Substitutions in a minibinder against a bacterial core-binding domain protein

The target was a bacterial core-binding (CB) domain-containing protein.

Target sequence: MSPLRQKMIKTMELRNLARETQRGYLSAVKGLAQHYHQSPDSLTKDEIENYLLYLKNEKGNTTGSCGAVAAGLRFFYTHVVDQPIPFDCQIRRIVGTLIVGDFVFSRH

Starting minibinder sequence: NDFDEEEEEELSPEEVIIYMARDILGLSRAEVEALRRAGLTPEVRNAILSFAIISAGSEYTEEEYAELAELRRIIEAYIRAQ

Structure prediction before any mutation:
């Protein structure tokens, strides 16, 4: 078990997150790291954004799945990494477009 | 790499989202069970996700405070209806 993963688990336990939440968040970070073949703490904001778009556009993930991944990544980059990456309005807009796109149901 | 093998893939995104709602809103066990039985509508799912993403920050604009309040209202109204 890597030191970064251990730190994430400890952080989630200290915050009393449900086990289900913890499993979802760990899965989100693992998928990101596997996609880039890099430690997730070395990734840039642009790489995170591109990953979310990749899940929606190329893997065919549902908006619910993409949203759950985005939430896990926000937790990780806000509370676990030493150099936080803020999920600003740009990332929120990307996630919102993915979520609202499901709602648009105006697929003609 | 720094995250070994995937821990588990059987947990659905909906279950993760329900437990995120528990964590961010302080839901009781009964409220969580109500959500599990009823499931999430697209509106409620999106509200929970938006709330979680916005609320993870440390400071909020007036616009963000208003958005969080509306999202909470949507989620809580749904839970009360169950």
């Amino acid at each position: 078990m890597s030191p970064l993963r251990q730190k994430m688990i400890k952080t989630m336990e200290l915050r009393n997150l449900a086990r289900e939440t913890q499993r979802g968040y760990l899965s989100a970070v693992k998928g990101l790291a596997q996609h880039y073949h890099q430690s997730p703490d070395s990734l840039t904001k642009d790489e995170i954004e591109n990953y979310l778009l990749y899940l929606k556009n190329e893997k065919g993930n549902t908006t619910g799945s993409c949203g759950a991944v985005a939430a896990g990544l926000r937790f990780f980059y806000t509370h676990v990494v030493d150099q936080p990456i803020p999920f600003d309005c740009q990332i929120r807009r990307i996630v919102g477009t993915l979520i609202v796109g499901d709602f648009v149901f105006s697929r003609h | 790499n720094d995250f070994d093998e995937e821990e588990e893939e059987e947990l659905s995104p909906e279950e993760v989202i329900i437990y995120m709602a528990r964590d961010i809103l302080g839901l009781s066990r009964a409220e969580v069970e109500a959500l599990r039985r009823a499931g999430l509508t697209p509106e409620v799912r999106n509200a929970i996700l938006s709330f979680a993403i916005i609320s993870a920050g440390s400071e909020y604009t007036e616009e963000e405070y208003a958005e969080l309040a509306e999202l909470r209202r949507i989620i809580e109204a749904y839970i009360r209806a169950q």

All structures and changes in binding described here were computed, and none was measured.

The first mutant, Leu11Arg, had lower predicted affinity than the starting design, which remained the reference. Leu11, in the binder's N-terminal loop, had rested against target Glu20 and Arg23. Arginine kept only the Arg23 contact and placed one positive charge beside another, which probably made it a poorer fit than a neutral side chain.

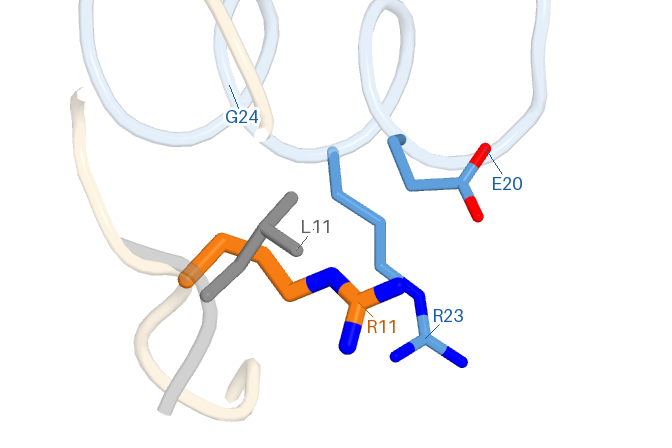
Leu11Arg beside target Glu20, Arg23 and Gly24, with the old side chain in gray, the new one in orange and target residues in blue. Only one of the repeated predictions is pictured each time, with dashes for its possible hydrogen bonds; some don't hold up in repeat predictions, and the text doesn't count them.

Glu6Ser/Arg22Ile was strongly disfavored by the calculation. In the reference, loop residue Glu6 only grazed target Lys30, while Arg22 in binder helix 1 lay against target Ala18. The mutant could not be placed reliably on the target, so its contacts were unknown and neither substitution could be singled out.

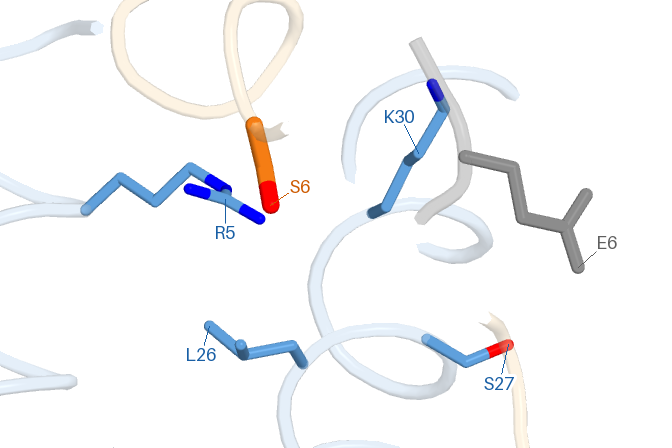
Glu6Ser, overlaid on the reference pose, near target Arg5, Leu26, Ser27 and Lys30.

Arg45Gly ranked lower. From binder helix 3, Arg45 had hydrogen-bonded to target Thr63 and packed against target Gly64. Glycine could do neither and merely brushed target Phe103, and a salt bridge between binder Glu64 and target Arg92 also disappeared. These losses, perhaps with the cost of glycine in a helix, could account for the result.

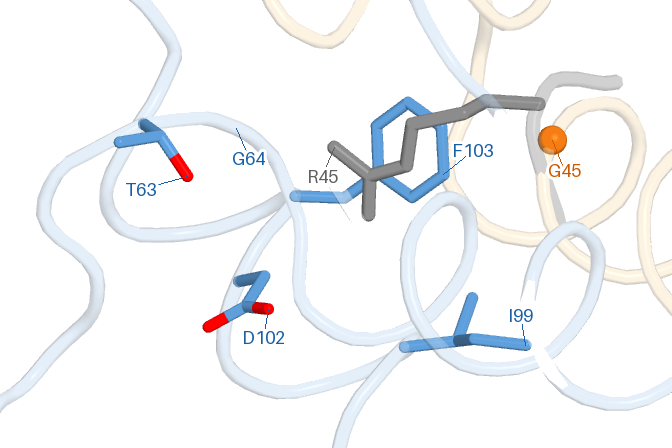
Arg45Gly with target Thr63, Gly64, Ile99, Asp102 and Phe103.

Predicted affinity fell with Glu8Gln/Asp23Asn. Loop residue Glu8 had touched target Arg23, and Asp23 in helix 1 had lain against target Leu17 while hydrogen-bonding to the target's Ala18 backbone and Thr21. Both amides preserved shape but removed a negative charge, and asparagine also traded an acceptor oxygen for a donor group. This may have disturbed the bonds at position 23, although no dependable pose was obtained and Glu8Gln could have contributed.

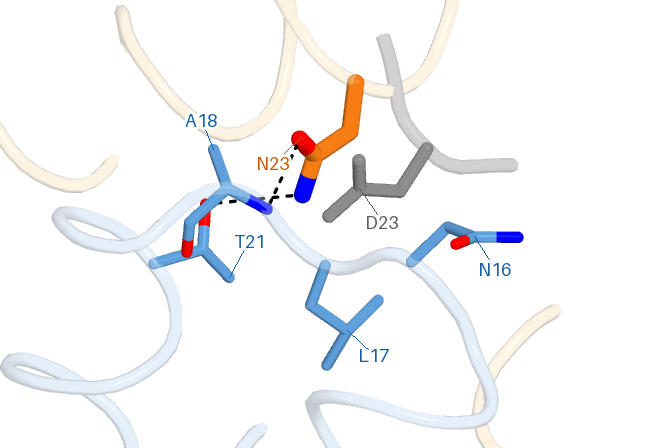
Asp23Asn with target Asn16, Leu17, Ala18 and Thr21.

The modelled interface improved with Asp2Glu/Pro13Met, which became the reference. Near the binder's N-terminus, Asp2 had scarcely reached target Ser2 and Arg5, whereas Glu2 hydrogen-bonded to Ser2 through its backbone. In helix 1, Pro13 had touched target Ser65, and the longer methionine extended to target Ala68 as well. Binder Met20 exchanged target Ala71 for Thr21, and binder Asp23 and Leu49 gained packing on target Ala18 and Gly64, respectively. A flexible nonpolar side chain plausibly suited this patch of small residues, but the two substitutions were not separated.

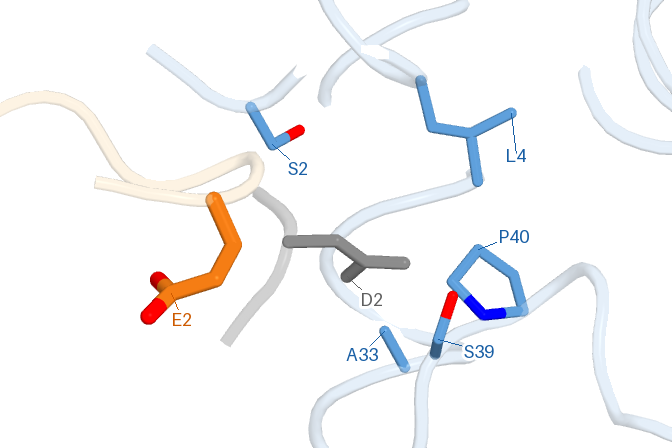
Asp2Glu with target Ser2, Leu4, Ala33, Ser39 and Pro40.

Asp23Tyr ranked far below the new reference and yielded no trustworthy pose. The aspartate had nestled against target Leu17 and Ala18, bonded to the Ala18 backbone and to Thr21. A bulky aromatic ring was unlikely to reproduce that short-range geometry. Together with the asparagine mutant, this suggested that the site called for a compact carboxylate.

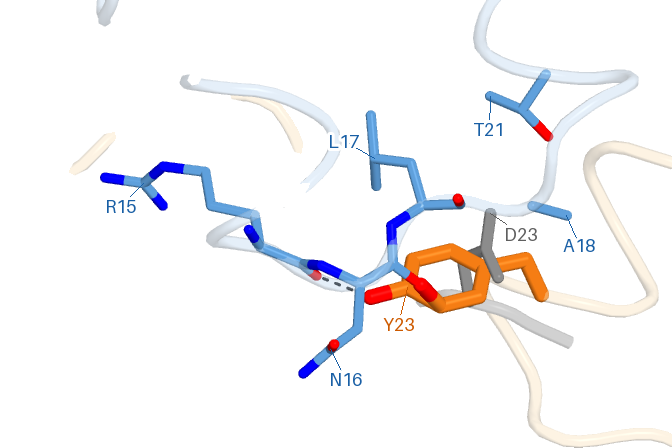
Asp23Tyr with target Arg15, Asn16, Leu17, Ala18 and Thr21.

The calculation also strongly disfavored Glu9Asn/Arg22Trp. Loop residue Glu9 had made only marginal contact with target Arg23, and Arg22 had packed against target Ala18. The mutant's placement was too uncertain to assign new contacts. Both mutants replacing Arg22 with a hydrophobic residue had now fared very poorly, hinting that a flexible, charged side chain suited this position, though each carried a second substitution.

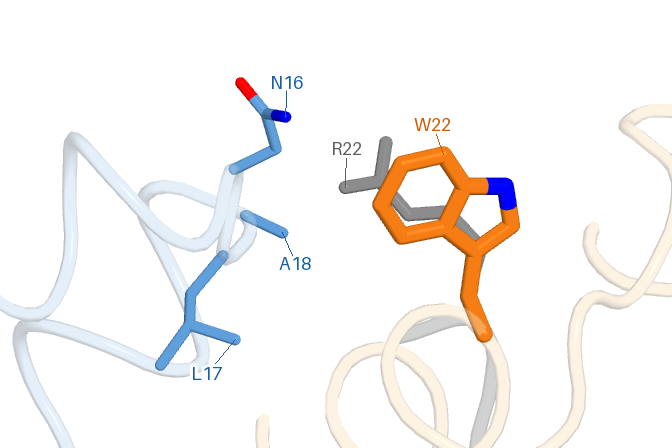
Arg22Trp, overlaid on the reference pose, near target Asn16, Leu17 and Ala18.

With Leu11Met/Glu64Trp, the modelled interface deteriorated. Methionine retained leucine's contacts with target Glu20 and Arg23. In helix 4, however, Glu64 had formed a salt bridge with target Arg92, and tryptophan found no stable contact. Binder Ile53 also lost target Val95, while binder Glu59 gained a salt bridge to target Arg74. The lost charge pair at Arg92 was the likelier cause, but it was not tested alone.

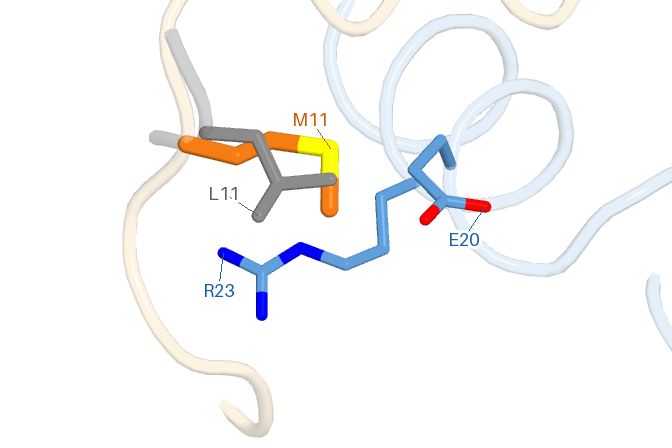
Leu11Met with target Glu20 and Arg23.

Glu7Pro left predicted affinity essentially unchanged and was not retained. Neither residue at this loop position engaged the target steadily, and the only contact lost was between binder Met20 and target Thr21. The loop apparently tolerated proline's restricted backbone.

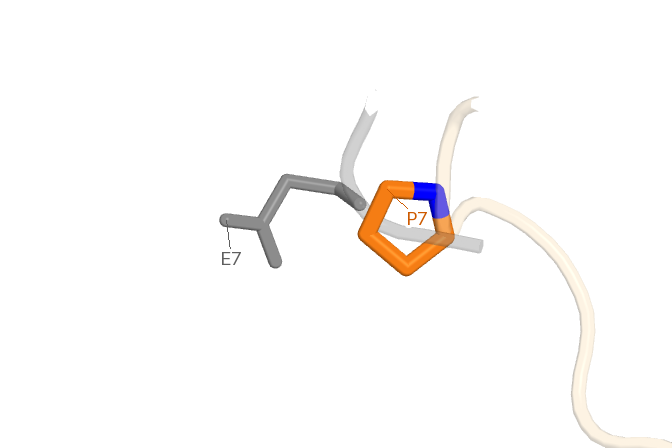
Glu7Pro, with no target residue close enough to be drawn.

Ser50Asn/Gly57His ranked below the reference. In helix 3, serine and asparagine alike only skimmed target Ile99. In the following loop, Gly57 had lightly touched target Arg74 and Thr78, whereas histidine packed against Arg74 and hydrogen-bonded to it. The contacts therefore did not explain the decline, although the loop may have needed glycine's conformational freedom.

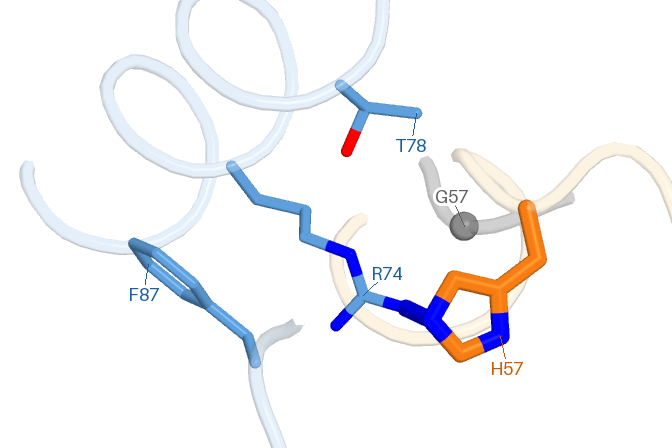
Gly57His with target Arg74, Thr78 and Phe87.

Predicted affinity was lower for Asn1Ser/Glu15Arg. The binder's first residue made no lasting contact in either form. Glu15 in helix 1 had sat near the like-charged target Glu20, but arginine hardly reached that residue and formed no salt bridge. Removing an apparent repulsion was thus insufficient, and the contacts gave no clear reason for the loss.

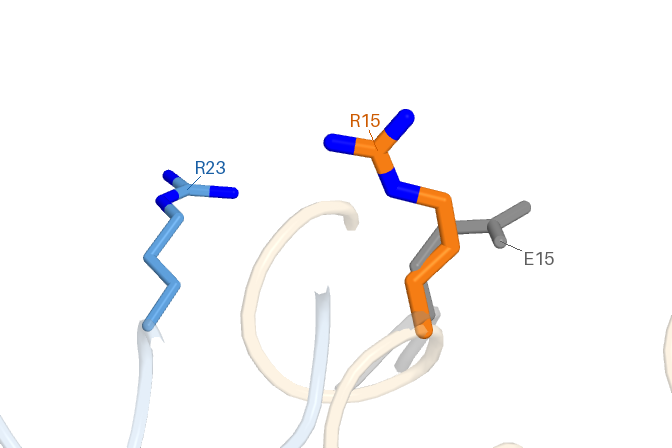
Glu15Arg near target Arg23.

Glu7Pro/Asn46Ala was favored by the calculation and became the reference. Pro7 again stayed clear of the target, and binder Met20 again lost target Thr21. Asn46 in helix 3 had packed against target Ile99, while alanine made no steady contact. Since Glu7Pro alone had been neutral, the gain probably came from Asn46Ala. No new contact explained it, but alanine's preference for helices may have helped.

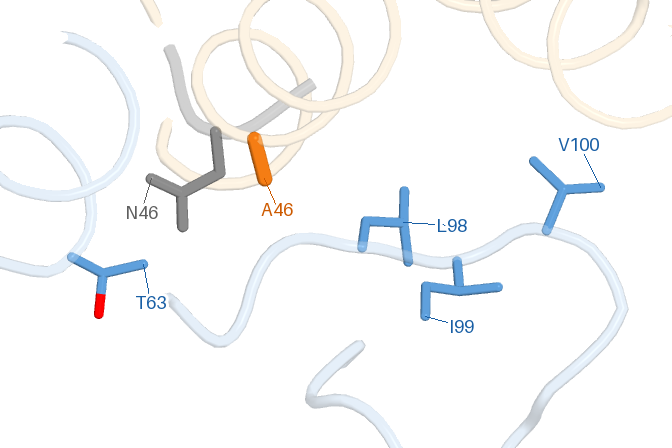
Asn46Ala with target Thr63, Leu98, Ile99 and Val100.

The modelled interface improved greatly with Ile24Ala/Ala46Gly, and both substitutions were carried forward. Position 24 in helix 1 had no stable target contact before or after. Gly46 came just within reach of target Ile99 and Val100, and binder Met13 gained packing on target Gly64. Such modest changes hardly explained so large a gain, which might have reflected a shift in how the binder's helices settled together.

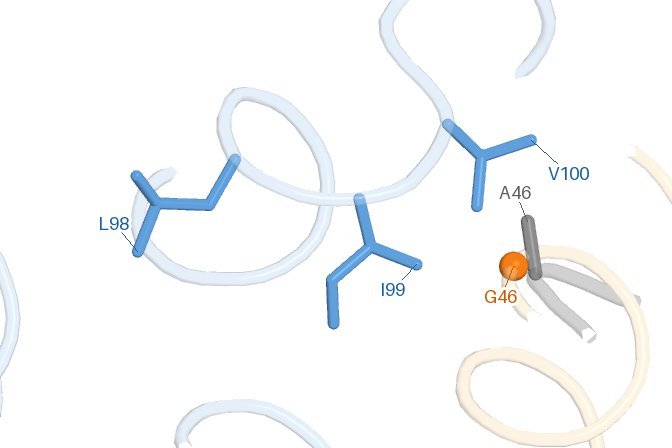
Ala46Gly with target Leu98, Ile99 and Val100.

Tyr19Lys/Ile54Trp was disfavored by the calculation. In helix 1, lysine kept the tyrosine's packing on target Ala18 and Glu20 and its backbone hydrogen bond to target Thr21, and added a salt bridge to Glu20. In helix 3, Ile54 had packed against target Arg92, and tryptophan spread onto target Arg74, Phe87, Val95 and Phe105 too. Elsewhere, binder Ala56 lost target Arg74 and Phe75, binder Glu67 lost its salt bridge to target Arg92, and binder Glu2 approached the like-charged target Asp41. The large ring may have displaced neighboring interactions, although the loss of tyrosine could also have mattered.

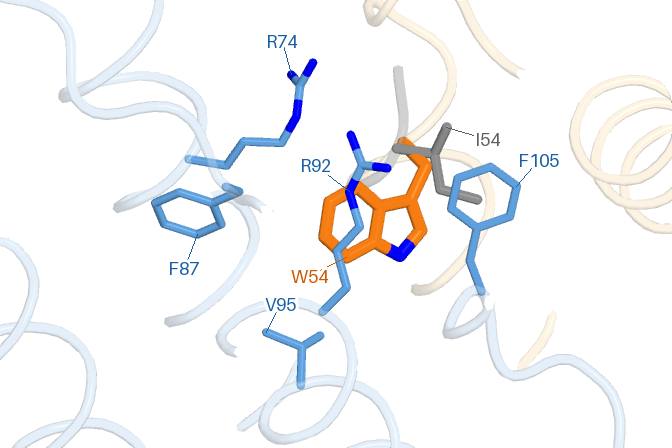
Ile54Trp with target Arg74, Phe87, Arg92, Val95 and Phe105.

Gly46Asn ranked about level with the reference and was not adopted. Restoring asparagine turned a glancing contact into packing against target Ile99, while the salt bridge between binder Glu67 and target Arg92 was lost. Because glycine and asparagine were interchangeable here, the preceding large gain was most reasonably attributed to Ile24Ala, acting indirectly.

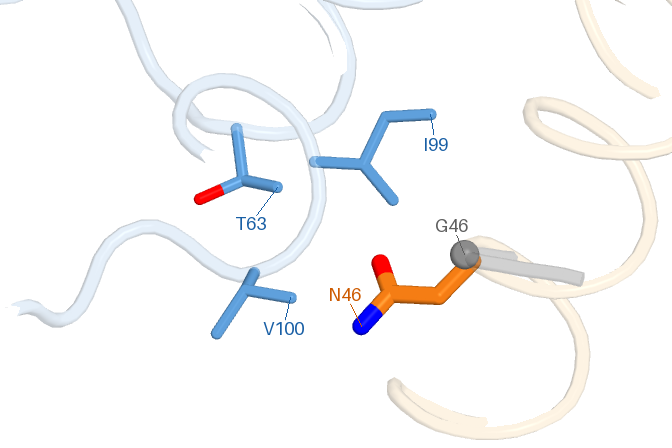
Gly46Asn with target Thr63, Ile99 and Val100.

Predicted affinity rose with Ser58Ala, which became the reference. Both residues, in the loop after helix 3, lay at the fringe of target Thr78 and His79, so the contacts did not account for the gain. Removing a hydroxyl with no partner on the target may have reduced the cost of shedding water.

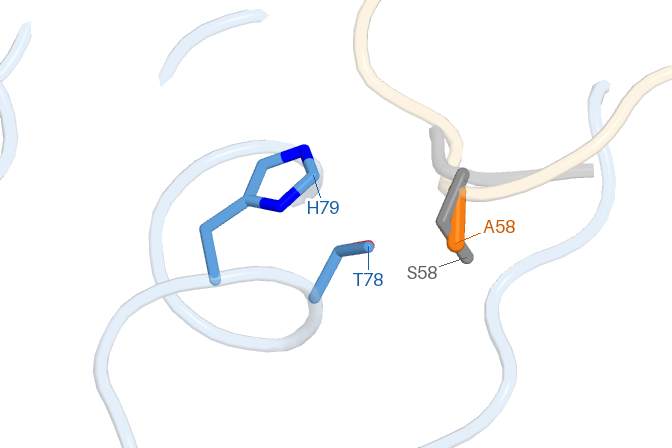
Ser58Ala with target Thr78 and His79.

Leu11Ile/Glu67Leu ranked lower. Isoleucine preserved the packing on target Glu20 and Arg23. Glu67 in helix 4 had formed a salt bridge with target Arg92, packed against target Val100 and hydrogen-bonded to its backbone, whereas leucine touched only target Phe105. Binder Leu49 lost target Thr97, and binder Ser50 lost its hydrogen bonds to Thr97 and the target's Leu98 backbone. New contacts from binder Asp4, Ala47 and Ile53 evidently did not compensate. Disruption of this polar network was the probable cause, though Leu11Ile was not tested separately.

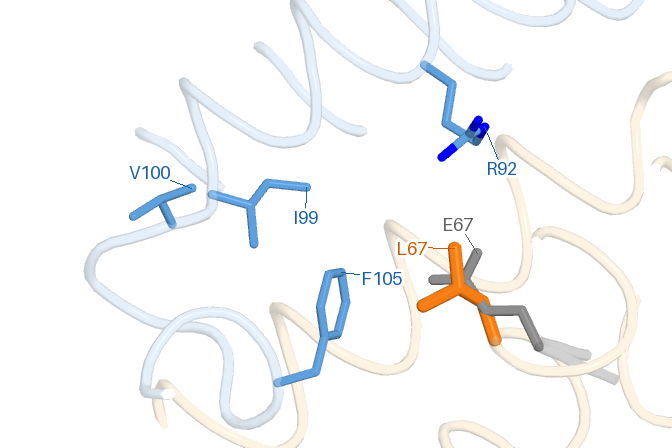
Glu67Leu with target Arg92, Ile99, Val100 and Phe105.

The best design was therefore the Ser58Ala mutant, which differed from the start by Asp2Glu/Glu7Pro/Pro13Met/Ile24Ala/Asn46Gly/Ser58Ala. It ranked far above the starting design, and its interface was predicted with confidence.

Final minibinder sequence: NEFDEEPEEELSMEEVIIYMARDALGLSRAEVEALRRAGLTPEVRGAILSFAIISAGAEYTEEEYAELAELRRIIEAYIRAQ

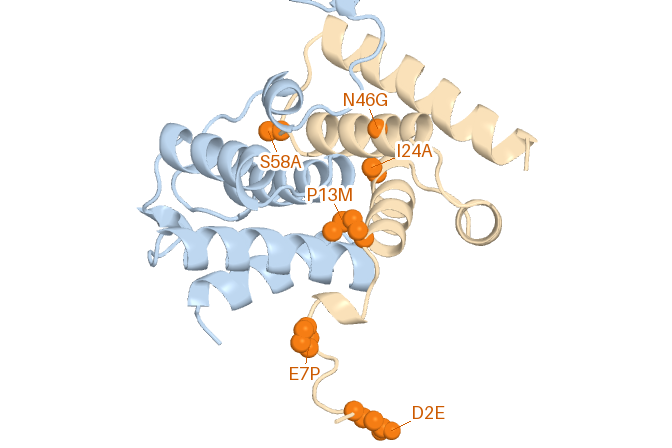
The final complex, with the target in pale blue, the binder in pale orange and side chains that differ from the start as orange spheres.

Overall, the predictions favored a binder with polar anchors flanking a nonpolar center. At one side, binder Asp23 bonded to the target's Ala18 backbone and Thr21, supported by Tyr19 and Arg22. At the other, binder Glu67 engaged target Arg92 and Val100, and binder Ser50 bonded to target Thr97 and Leu98. Between them, binder Met13, Val16, Ile17, Met20, Leu49 and Ile53 covered target helices rich in glycine and alanine, while the binder backbone at Ile53 and Ile54 bonded to target Arg74. The calculations preferred leucine at binder position 11, acidic residues at 64 and 67, and alanine at 24 and 58, with position 46 more tolerant. They argued against a positive charge at 11, glycine at 45, replacing Asp23, and hydrophobic residues at 22, 64 or 67, although much of this evidence came from double mutants. Mutants with bulkier residues at 54 or 57 gained local contacts yet ranked lower, so extra contact alone was a poor guide to predicted affinity.